Reading a nanobody interface built around a loop proline

The most distinctive feature of this site is a proline in an exposed loop of the target, a rigid, greasy residue that several parts of the binder touch at once. The target is an ArsR/SmtB family transcription factor from Micrococcales, a member of a family of DNA-binding proteins that often respond to metal ions. The binder is a nanobody. All structures and binding changes here were computed by a structure prediction model; nothing was measured in the lab.

Target sequence: MSQTPLVPVFAALGDETRWSILAALGGGDASASTLAGRLPVTRQAIAKHLAVLQDVGLVEPVRVGREVRYRVLGARLTATARDLDRVGAEWEQRLAEIKRIAEGL
Starting nanobody: QVQLQESGGGLVQAGGSLRLSCAGSGRTSSISTMAWFRQAPGKEREFVSSIKIGTGSTVYRDSVKGRFTIARDNAANAVYLQMNSLKPEDTAVYYCAAQVRRNYNLYWGQGTQVTVSS

Co-folded model of the target and the binder:
């Protein structure tokens, strides 16, 4: 439980179309049909990309009447950013320790 | 800030052809993708075709594949949509759109009417 795998989330984020979908959803929840009027890709491609984003917990479906809209899960994005920052901070600490040892000589 | 202006719309008989043009101005160097959408009365706007500026890769909705061709003029900030074998169901306002790399939002033209009579 202490370590969440980052690779699936980064793989999901490593696509320009999936970033476009996330950006479009940042302005509010939207259906696949609505996204197809806002993005330069087919509706079928959007549906496939939404499934990828949902599988890694970056979006979720939300029912509004008879319509299914999708919502960005910001908490997952924030958690991913914190995990990446922690890795970077660990490397910065190791470099600082190496420098102190070298200068102490 | 990208400004887009469509042209080339009009009235045409079924089976005919039209060529739409979209001219871009402003900060056009940041454009990653140019696209055409259309909206018929009482219907939602729908994707028609797109072209990625860097690769030239094209995408078409299934219903226009083989009939429509999107192309970019490399010497101009322009994109074209050649529409052949037009059908009455192609009747719509056609919109040019540009996607920029940094914000992923689309900038839209004002639209040009295409009417296909039987």
């Amino acid at each position: 439980m202490s370590q969440t795998p980052l690779v699936p989330v980064f793989a999901a984020l490593g696509d320009e179309t999936r970033w476009s979908i996330l950006a479009a959803l940042g302005g509010g929840d939207a259906s696949a049909s609505t996204l197809a009027g806002r993005l330069p890709v087919t509706r079928q491609a959007i549906a496939k990309h939404l499934a990828v984003l949902q599988d890694v917990g970056l979006v979720e479906p939300v029912r509004v009447g008879r319509e299914v809209r999708y919502r960005v899960l910001g908490a997952r994005l924030t958690a991913t950013a914190r995990d990446l920052d922690r890795v970077g901070a660990e490397w910065e600490q190791r470099l600082a320790e190496i420098k102190r040892i070298a200068e102490g000589l | 800030q990208v400004q887009l202006q469509e042209s080339g719309g009009g009235l045409v008989q079924a089976g005919g052809s039209l060529r739409l043009s979209c001219a871009g101005s402003g900060r056009t160097s940041s454009i990653s993708t140019m696209a055409w959408f259309r909206q018929a009365p009482g219907k939602e706007r729908e994707f028609v075709s797109s072209i990625k500026i860097g690769t030239g890769s094209t995408v078409y909705r299934d219903s226009v594949k083989g009939r429509f061709t999107i192309a970019r003029d490399n010497a101009a900030n322009a994109v074209y949509l050649q529409m052949n074998s037009l059908k009455p169901e192609d009747t719509a306002v056609y919109y040019c759109a540009a996607q920029v790399r940094r914000n992923y939002n689309l900038y839209w033209g004002q639209g040009t009417q295409v009417t296909v009579s039987s």

The proline is the target's Pro40. In the starting model, the binder's Thr33 and Ala35 (CDR1), Ser50 (CDR2), Gln99 (CDR3) and framework Phe47 all touched it. The Ser50 side chain also hydrogen-bonded to Pro40's backbone. Framework Phe37 lay against the target's Gly37, Arg38 and Leu39, while Glu44 and Arg45 hydrogen-bonded to Ser33 and to the backbone of Gly37. From CDR3, Tyr104 reached Trp19, Ser20 and Ala23 on the target's helices, and Leu106 met Arg38. Each step below was compared with the best design so far.

The first step was p.Gln99Trp. The CDR3 glutamine hydrogen-bonded to the target's Ser20 and rested on Pro40. Predicted binding strength for the p.Gln99Trp variant seemed far lower than for the best design so far, which stayed unchanged. The model could not place the variant with confidence, so there were no new contacts to read. Tryptophan is much bulkier than glutamine, and may simply not have fitted there.

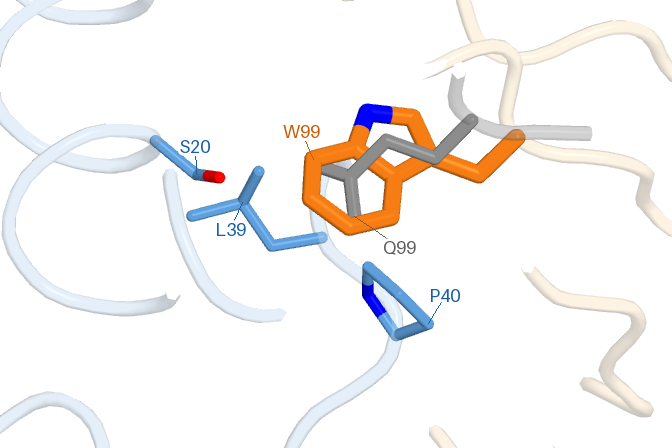
Close-up of p.Gln99Trp, with the old side chain in gray, the new one in orange and the target's Ser20, Leu39 and Pro40 in blue. Only one of the repeated predictions is pictured each time, with dashes for its possible hydrogen bonds; the text counts only contacts that most of the models share.

Next came p.Val59Leu, in CDR2, where the valine made only marginal contact with the target's Thr42. The variant was built from the best design so far and, toward the target, was predicted to be the stronger binder, so it was carried forward. Leu59 now lay against Val41, probably because its longer greasy side chain reached a greasy neighbor. Elsewhere, Leu106 gained contact with Pro40 and Gln99 lost it.

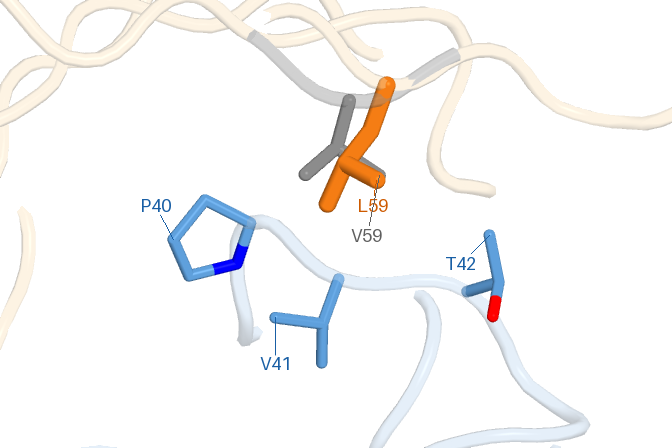
Close-up of p.Val59Leu with the target's Pro40, Val41 and Thr42.

The following step, p.Tyr104Gln, changed the CDR3 tyrosine that touched the target's Trp19, Ser20 and Ala23. Computationally, the binder carrying p.Tyr104Gln bound unfavorably compared with the best design so far, and was set aside. Gln104 still touched the same three residues, so the contact list does not explain the drop; the loss of the aromatic ring is a plausible reason.

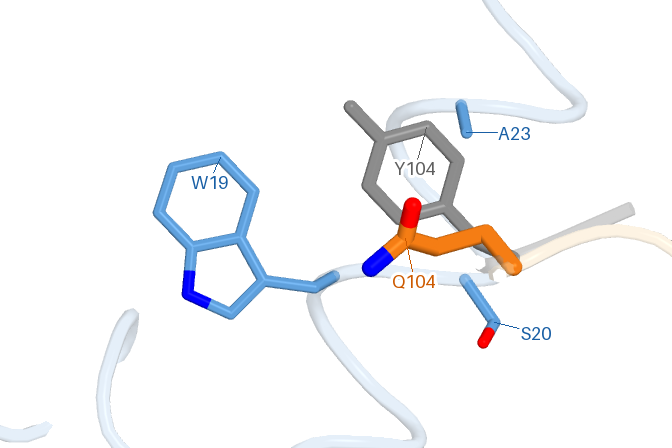
Close-up of p.Tyr104Gln with the target's Trp19, Ser20 and Ala23.

Then came p.Leu106Phe, at the CDR3 leucine now resting on Pro40. Predicted binding strength for this variant seemed far lower than for the best design so far, which was kept. No reliable placement emerged. Phenylalanine is also greasy, so its larger, flat ring may have been the problem.

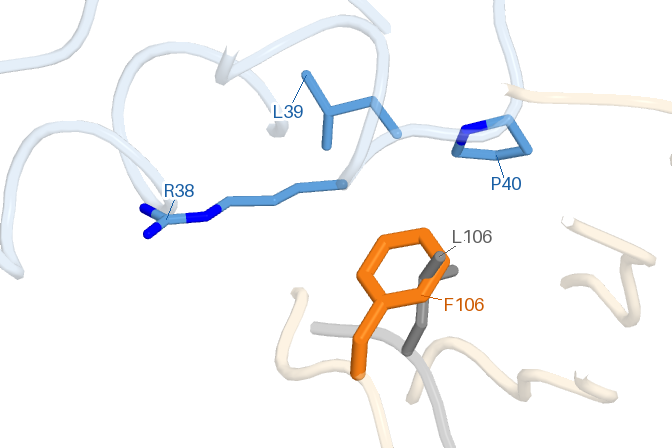
Close-up of p.Leu106Phe with the target's Arg38, Leu39 and Pro40.

The same leucine, with the same Pro40 contact, was next replaced in p.Leu106Thr. Toward the target, this variant of the best design so far was predicted to be much the weaker binder, and it was not kept. Again the model settled on no dependable pose. Threonine is smaller and more polar, and likely offered Pro40 too little greasy surface.

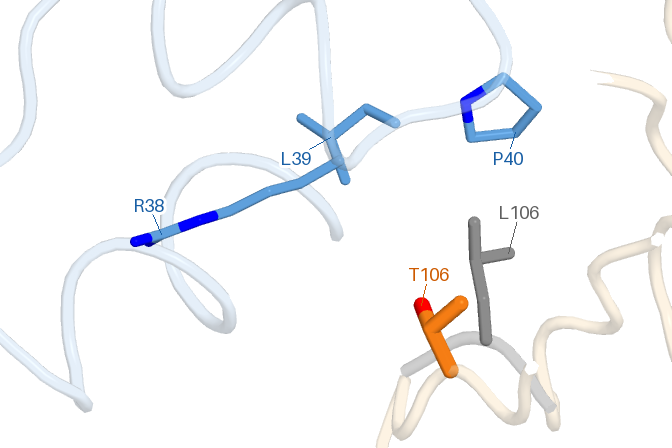
Close-up of p.Leu106Thr with the target's Arg38, Leu39 and Pro40.

A double substitution followed, p.Tyr104Arg/p.Leu106Glu, replacing both the tyrosine on Trp19, Ser20 and Ala23 and the leucine on Pro40. Computationally, the binder carrying the pair bound far less favorably than the best design so far, which stood. The complex could not be modelled confidently. Two charged side chains had replaced two largely greasy ones, a likely handicap, though this step cannot say which mattered more.

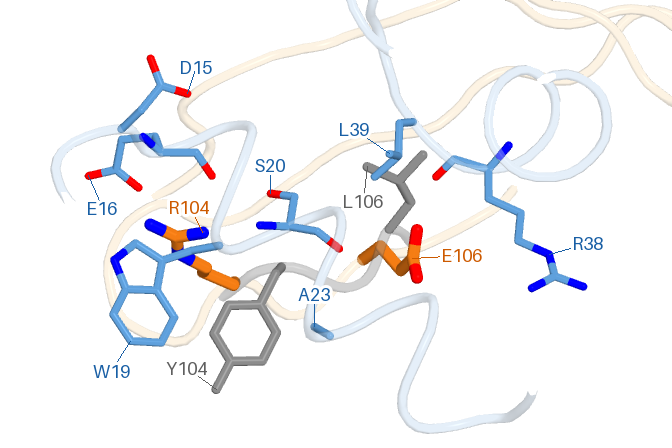
Close-up of p.Tyr104Arg/p.Leu106Glu, the variant laid onto the earlier design's pose, with the target's Trp19, Ser20, Ala23, Arg38 and Leu39 among the residues drawn.

In CDR1, p.Thr33Pro altered a threonine that touched Pro40. Predicted binding strength for the variant seemed far lower than for the best design so far, so the threonine stayed. The predicted pose was too uncertain to interpret. Proline restricts the backbone, which may have disturbed the shape of CDR1.

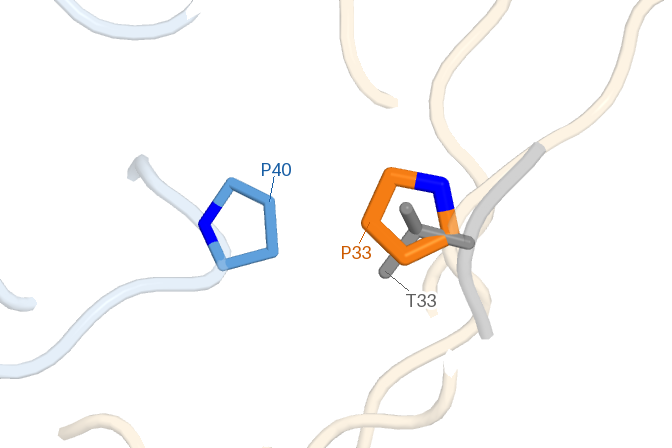
Close-up of p.Thr33Pro with the target's Pro40.

Attention returned to the CDR3 tyrosine with p.Tyr104Asn, the old residue still touching Trp19, Ser20 and Ala23. Toward the target, the variant was predicted to be far weaker than the best design so far, and was dropped. No trustworthy contacts were available. Asparagine is small and polar, and could not replace the tyrosine's broad aromatic surface.

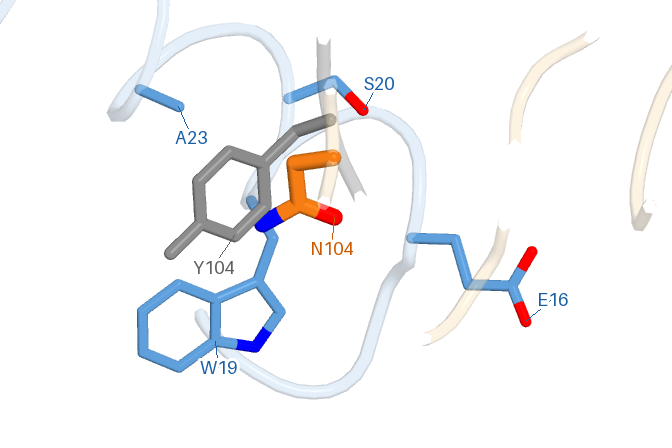
Close-up of p.Tyr104Asn with the target's Glu16, Trp19, Ser20 and Ala23.

The step p.Tyr104Arg tested one half of the earlier pair alone, against the same Trp19, Ser20 and Ala23 contacts. Computationally, the binder carrying it bound much less favorably than the best design so far, which was retained. The model again gave no firm pose. Arginine is long enough to reach, so its charge and lack of an aromatic ring are likelier culprits than its size. Arg104 was thus enough by itself to cause a large predicted loss.

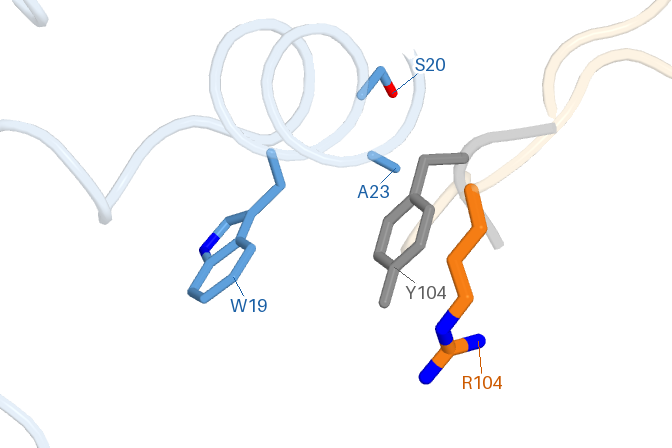
Close-up of p.Tyr104Arg with the target's Trp19, Ser20 and Ala23.

Next, p.Arg102Gly changed a CDR3 residue with no steady contact to the target. Predicted binding strength for the variant seemed higher than for the best design so far, and the glycine was carried forward. Gly102 made no steady contact either, so the contacts do not explain the gain. Glycine's greater backbone freedom may have helped the loop settle.

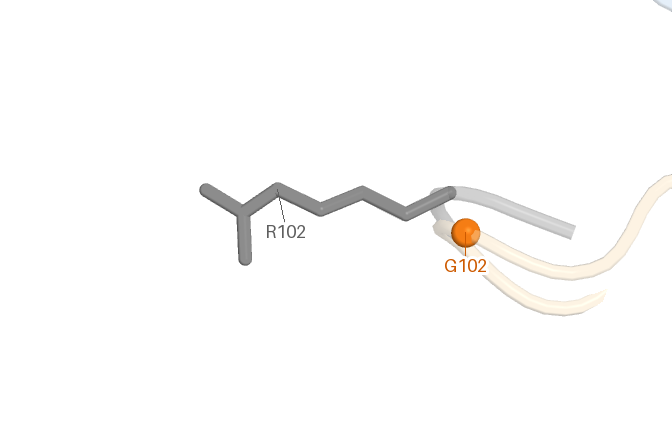
Close-up of p.Arg102Gly, where no target residue is close enough to be drawn.

The pair p.Ser50Thr/p.Tyr104Ser came next. Ser50 hydrogen-bonded to the backbone of Pro40 and touched its ring; Tyr104 touched Trp19, Ser20 and Ala23. Toward the target, this variant was predicted to be far weaker than the best design so far, and neither substitution was kept. No confident structure resulted. Losing the tyrosine's ring could have hurt, but the pair alone cannot assign blame.

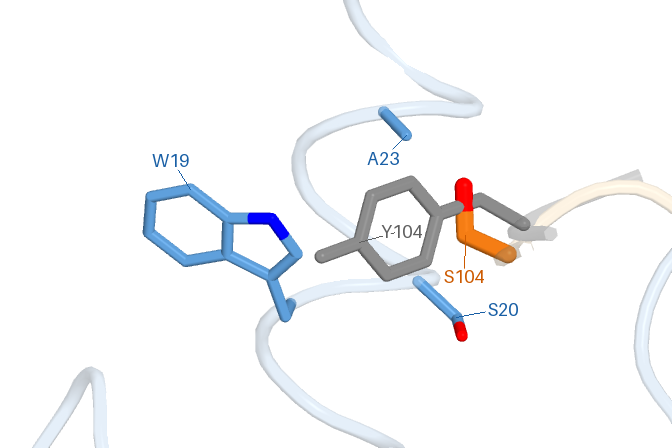
Close-up of the p.Tyr104Ser part of the pair with the target's Trp19, Ser20 and Ala23.

The first half was then tried alone as p.Ser50Thr, against the same hydrogen bond and contact at Pro40. Computationally, the binder carrying it bound far less favorably than the best design so far, so serine remained. The model offered no secure pose. Threonine keeps the hydroxyl, so its extra methyl group may have been one too many in a tight spot. This substitution alone was enough for a large predicted loss, which leaves the effect of Ser104 unknown.

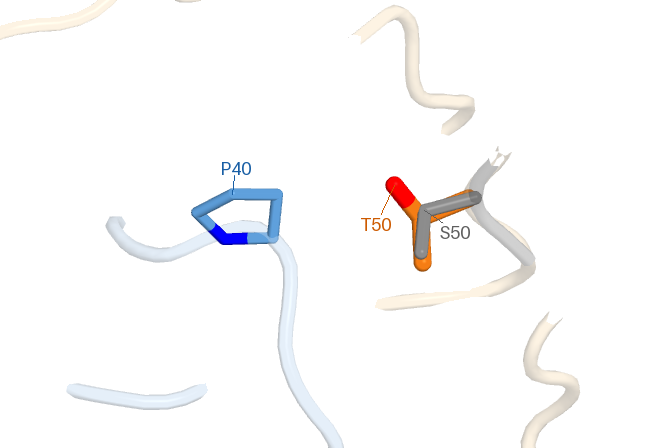
Close-up of p.Ser50Thr with the target's Pro40.

Another pair, p.Ala35Ser/p.Tyr104Phe, changed the CDR1 alanine on Pro40 and the tyrosine on Trp19, Ser20 and Ala23. Predicted binding strength for the variant seemed lower than for the best design so far, which was kept. Phe104 held all three of the tyrosine's contacts, while Ser35 had only a slight touch on Pro40. The more polar serine may have suited the proline less well, but the lost tyrosine hydroxyl could also have contributed.

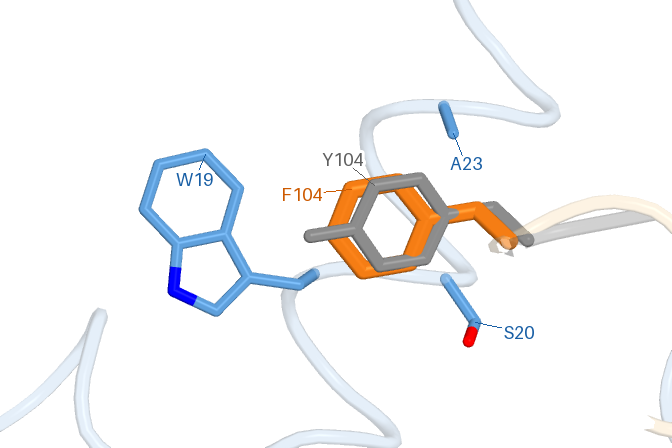
Close-up of the p.Tyr104Phe part of the pair with the target's Trp19, Ser20 and Ala23.

The pair p.Thr55Ser/p.Asn105Pro altered a CDR2 and a CDR3 residue, neither in steady contact with the target. Toward the target, the variant was predicted to be much stronger than the best design so far, and both substitutions were carried forward. The new residues still made no steady contact themselves. Around them, Gln99 regained Pro40, the backbone of Gly102 hydrogen-bonded to Ser20, and Tyr104 gained Ala24 while losing Trp19. Proline's stiffness may have favored a better CDR3 shape, but the two substitutions were never separated.

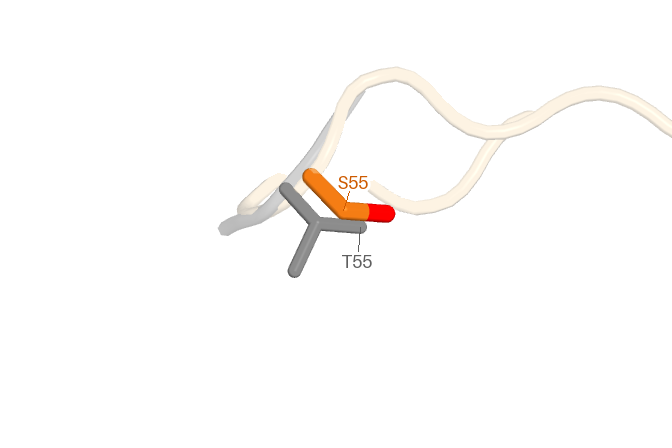
Close-up of the p.Thr55Ser part of the pair, where no target residue is close enough to be drawn.

Against this background, p.Leu106Lys replaced the leucine on Pro40. Computationally, the binder carrying it bound far less favorably than the best design so far, which was unchanged. No pose could be trusted. Lysine is long but charged, and probably a poor partner for a greasy proline.

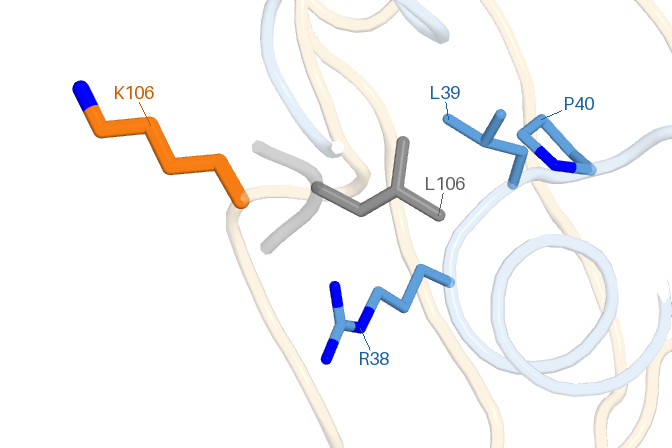
Close-up of p.Leu106Lys with the target's Arg38, Leu39 and Pro40.

Finally, p.Tyr104Gln was repeated in the new background, where the tyrosine touched Ser20, Ala23, Ala24 and Leu39. Predicted binding strength for the variant seemed far lower than for the best design so far, and tyrosine stayed. Gln104 held no steady contact. Asp62 gained a hydrogen bond to the target's Gln44 and Asn103 met Trp19, but these evidently did not compensate. Glutamine lacks the ring that probably filled this greasy patch.

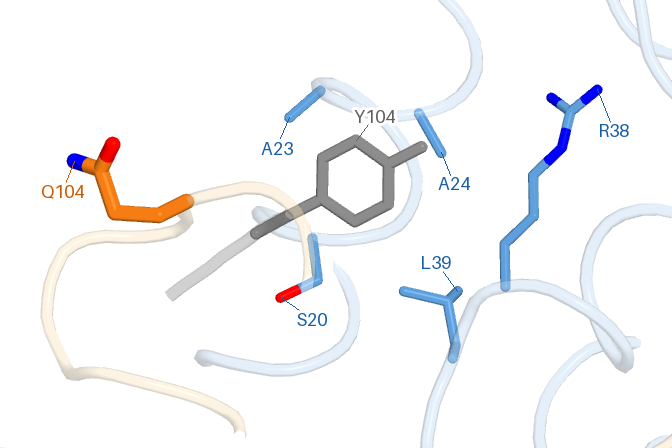
Close-up of p.Tyr104Gln with the target's Ser20, Ala23, Ala24, Arg38 and Leu39.

The overall best was therefore the design carrying p.Val59Leu, p.Arg102Gly, p.Thr55Ser and p.Asn105Pro, predicted to bind far more strongly than the starting nanobody.

Best design: QVQLQESGGGLVQAGGSLRLSCAGSGRTSSISTMAWFRQAPGKEREFVSSIKIGSGSTLYRDSVKGRFTIARDNAANAVYLQMNSLKPEDTAVYYCAAQVRGNYPLYWGQGTQVTVSS

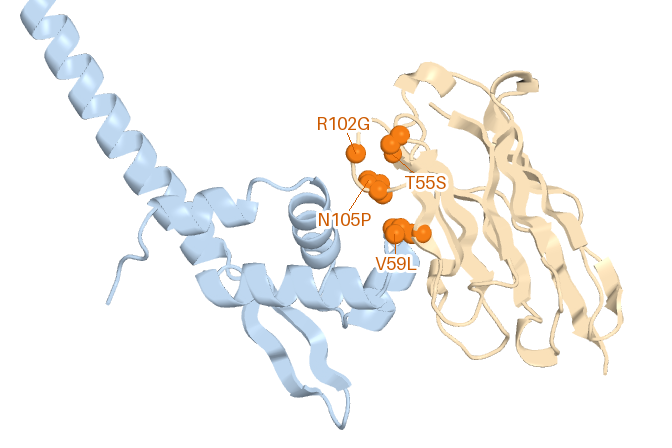
The whole final complex, with the target in pale blue, the binder in pale orange and the side chains that differ from the start as orange spheres.

What, then, does this target want from a binder? The predictions favor a close, mostly greasy fit around Pro40. At position 106 they favor leucine: phenylalanine, threonine and lysine each brought a large predicted loss, so both bulk and polarity are best avoided. Position 104 wants an aromatic side chain against Ser20, Ala23 and their neighbors. Glutamine, asparagine and arginine all did worse there; phenylalanine kept the contacts but was tried only alongside Ser35, so the value of the hydroxyl remains open.

Position 50 favors a small serine that can hydrogen-bond to Pro40's backbone, and even threonine was poorly tolerated. Positions 33 and 99 are best left as threonine and glutamine, avoiding proline at the first and tryptophan at the second. Alanine at 35 is a sensible choice, though less firmly supported. At position 59, leucine is favored over valine for reaching Val41.

Residues away from the target matter too. Glycine at 102 was favored, as was the pair Ser55 and Pro105, though which of the two helped is unknown. Framework residues Phe37, Glu44, Arg45 and Phe47 also carry contacts in the final model, but they were never varied, so keeping them is prudent rather than proven.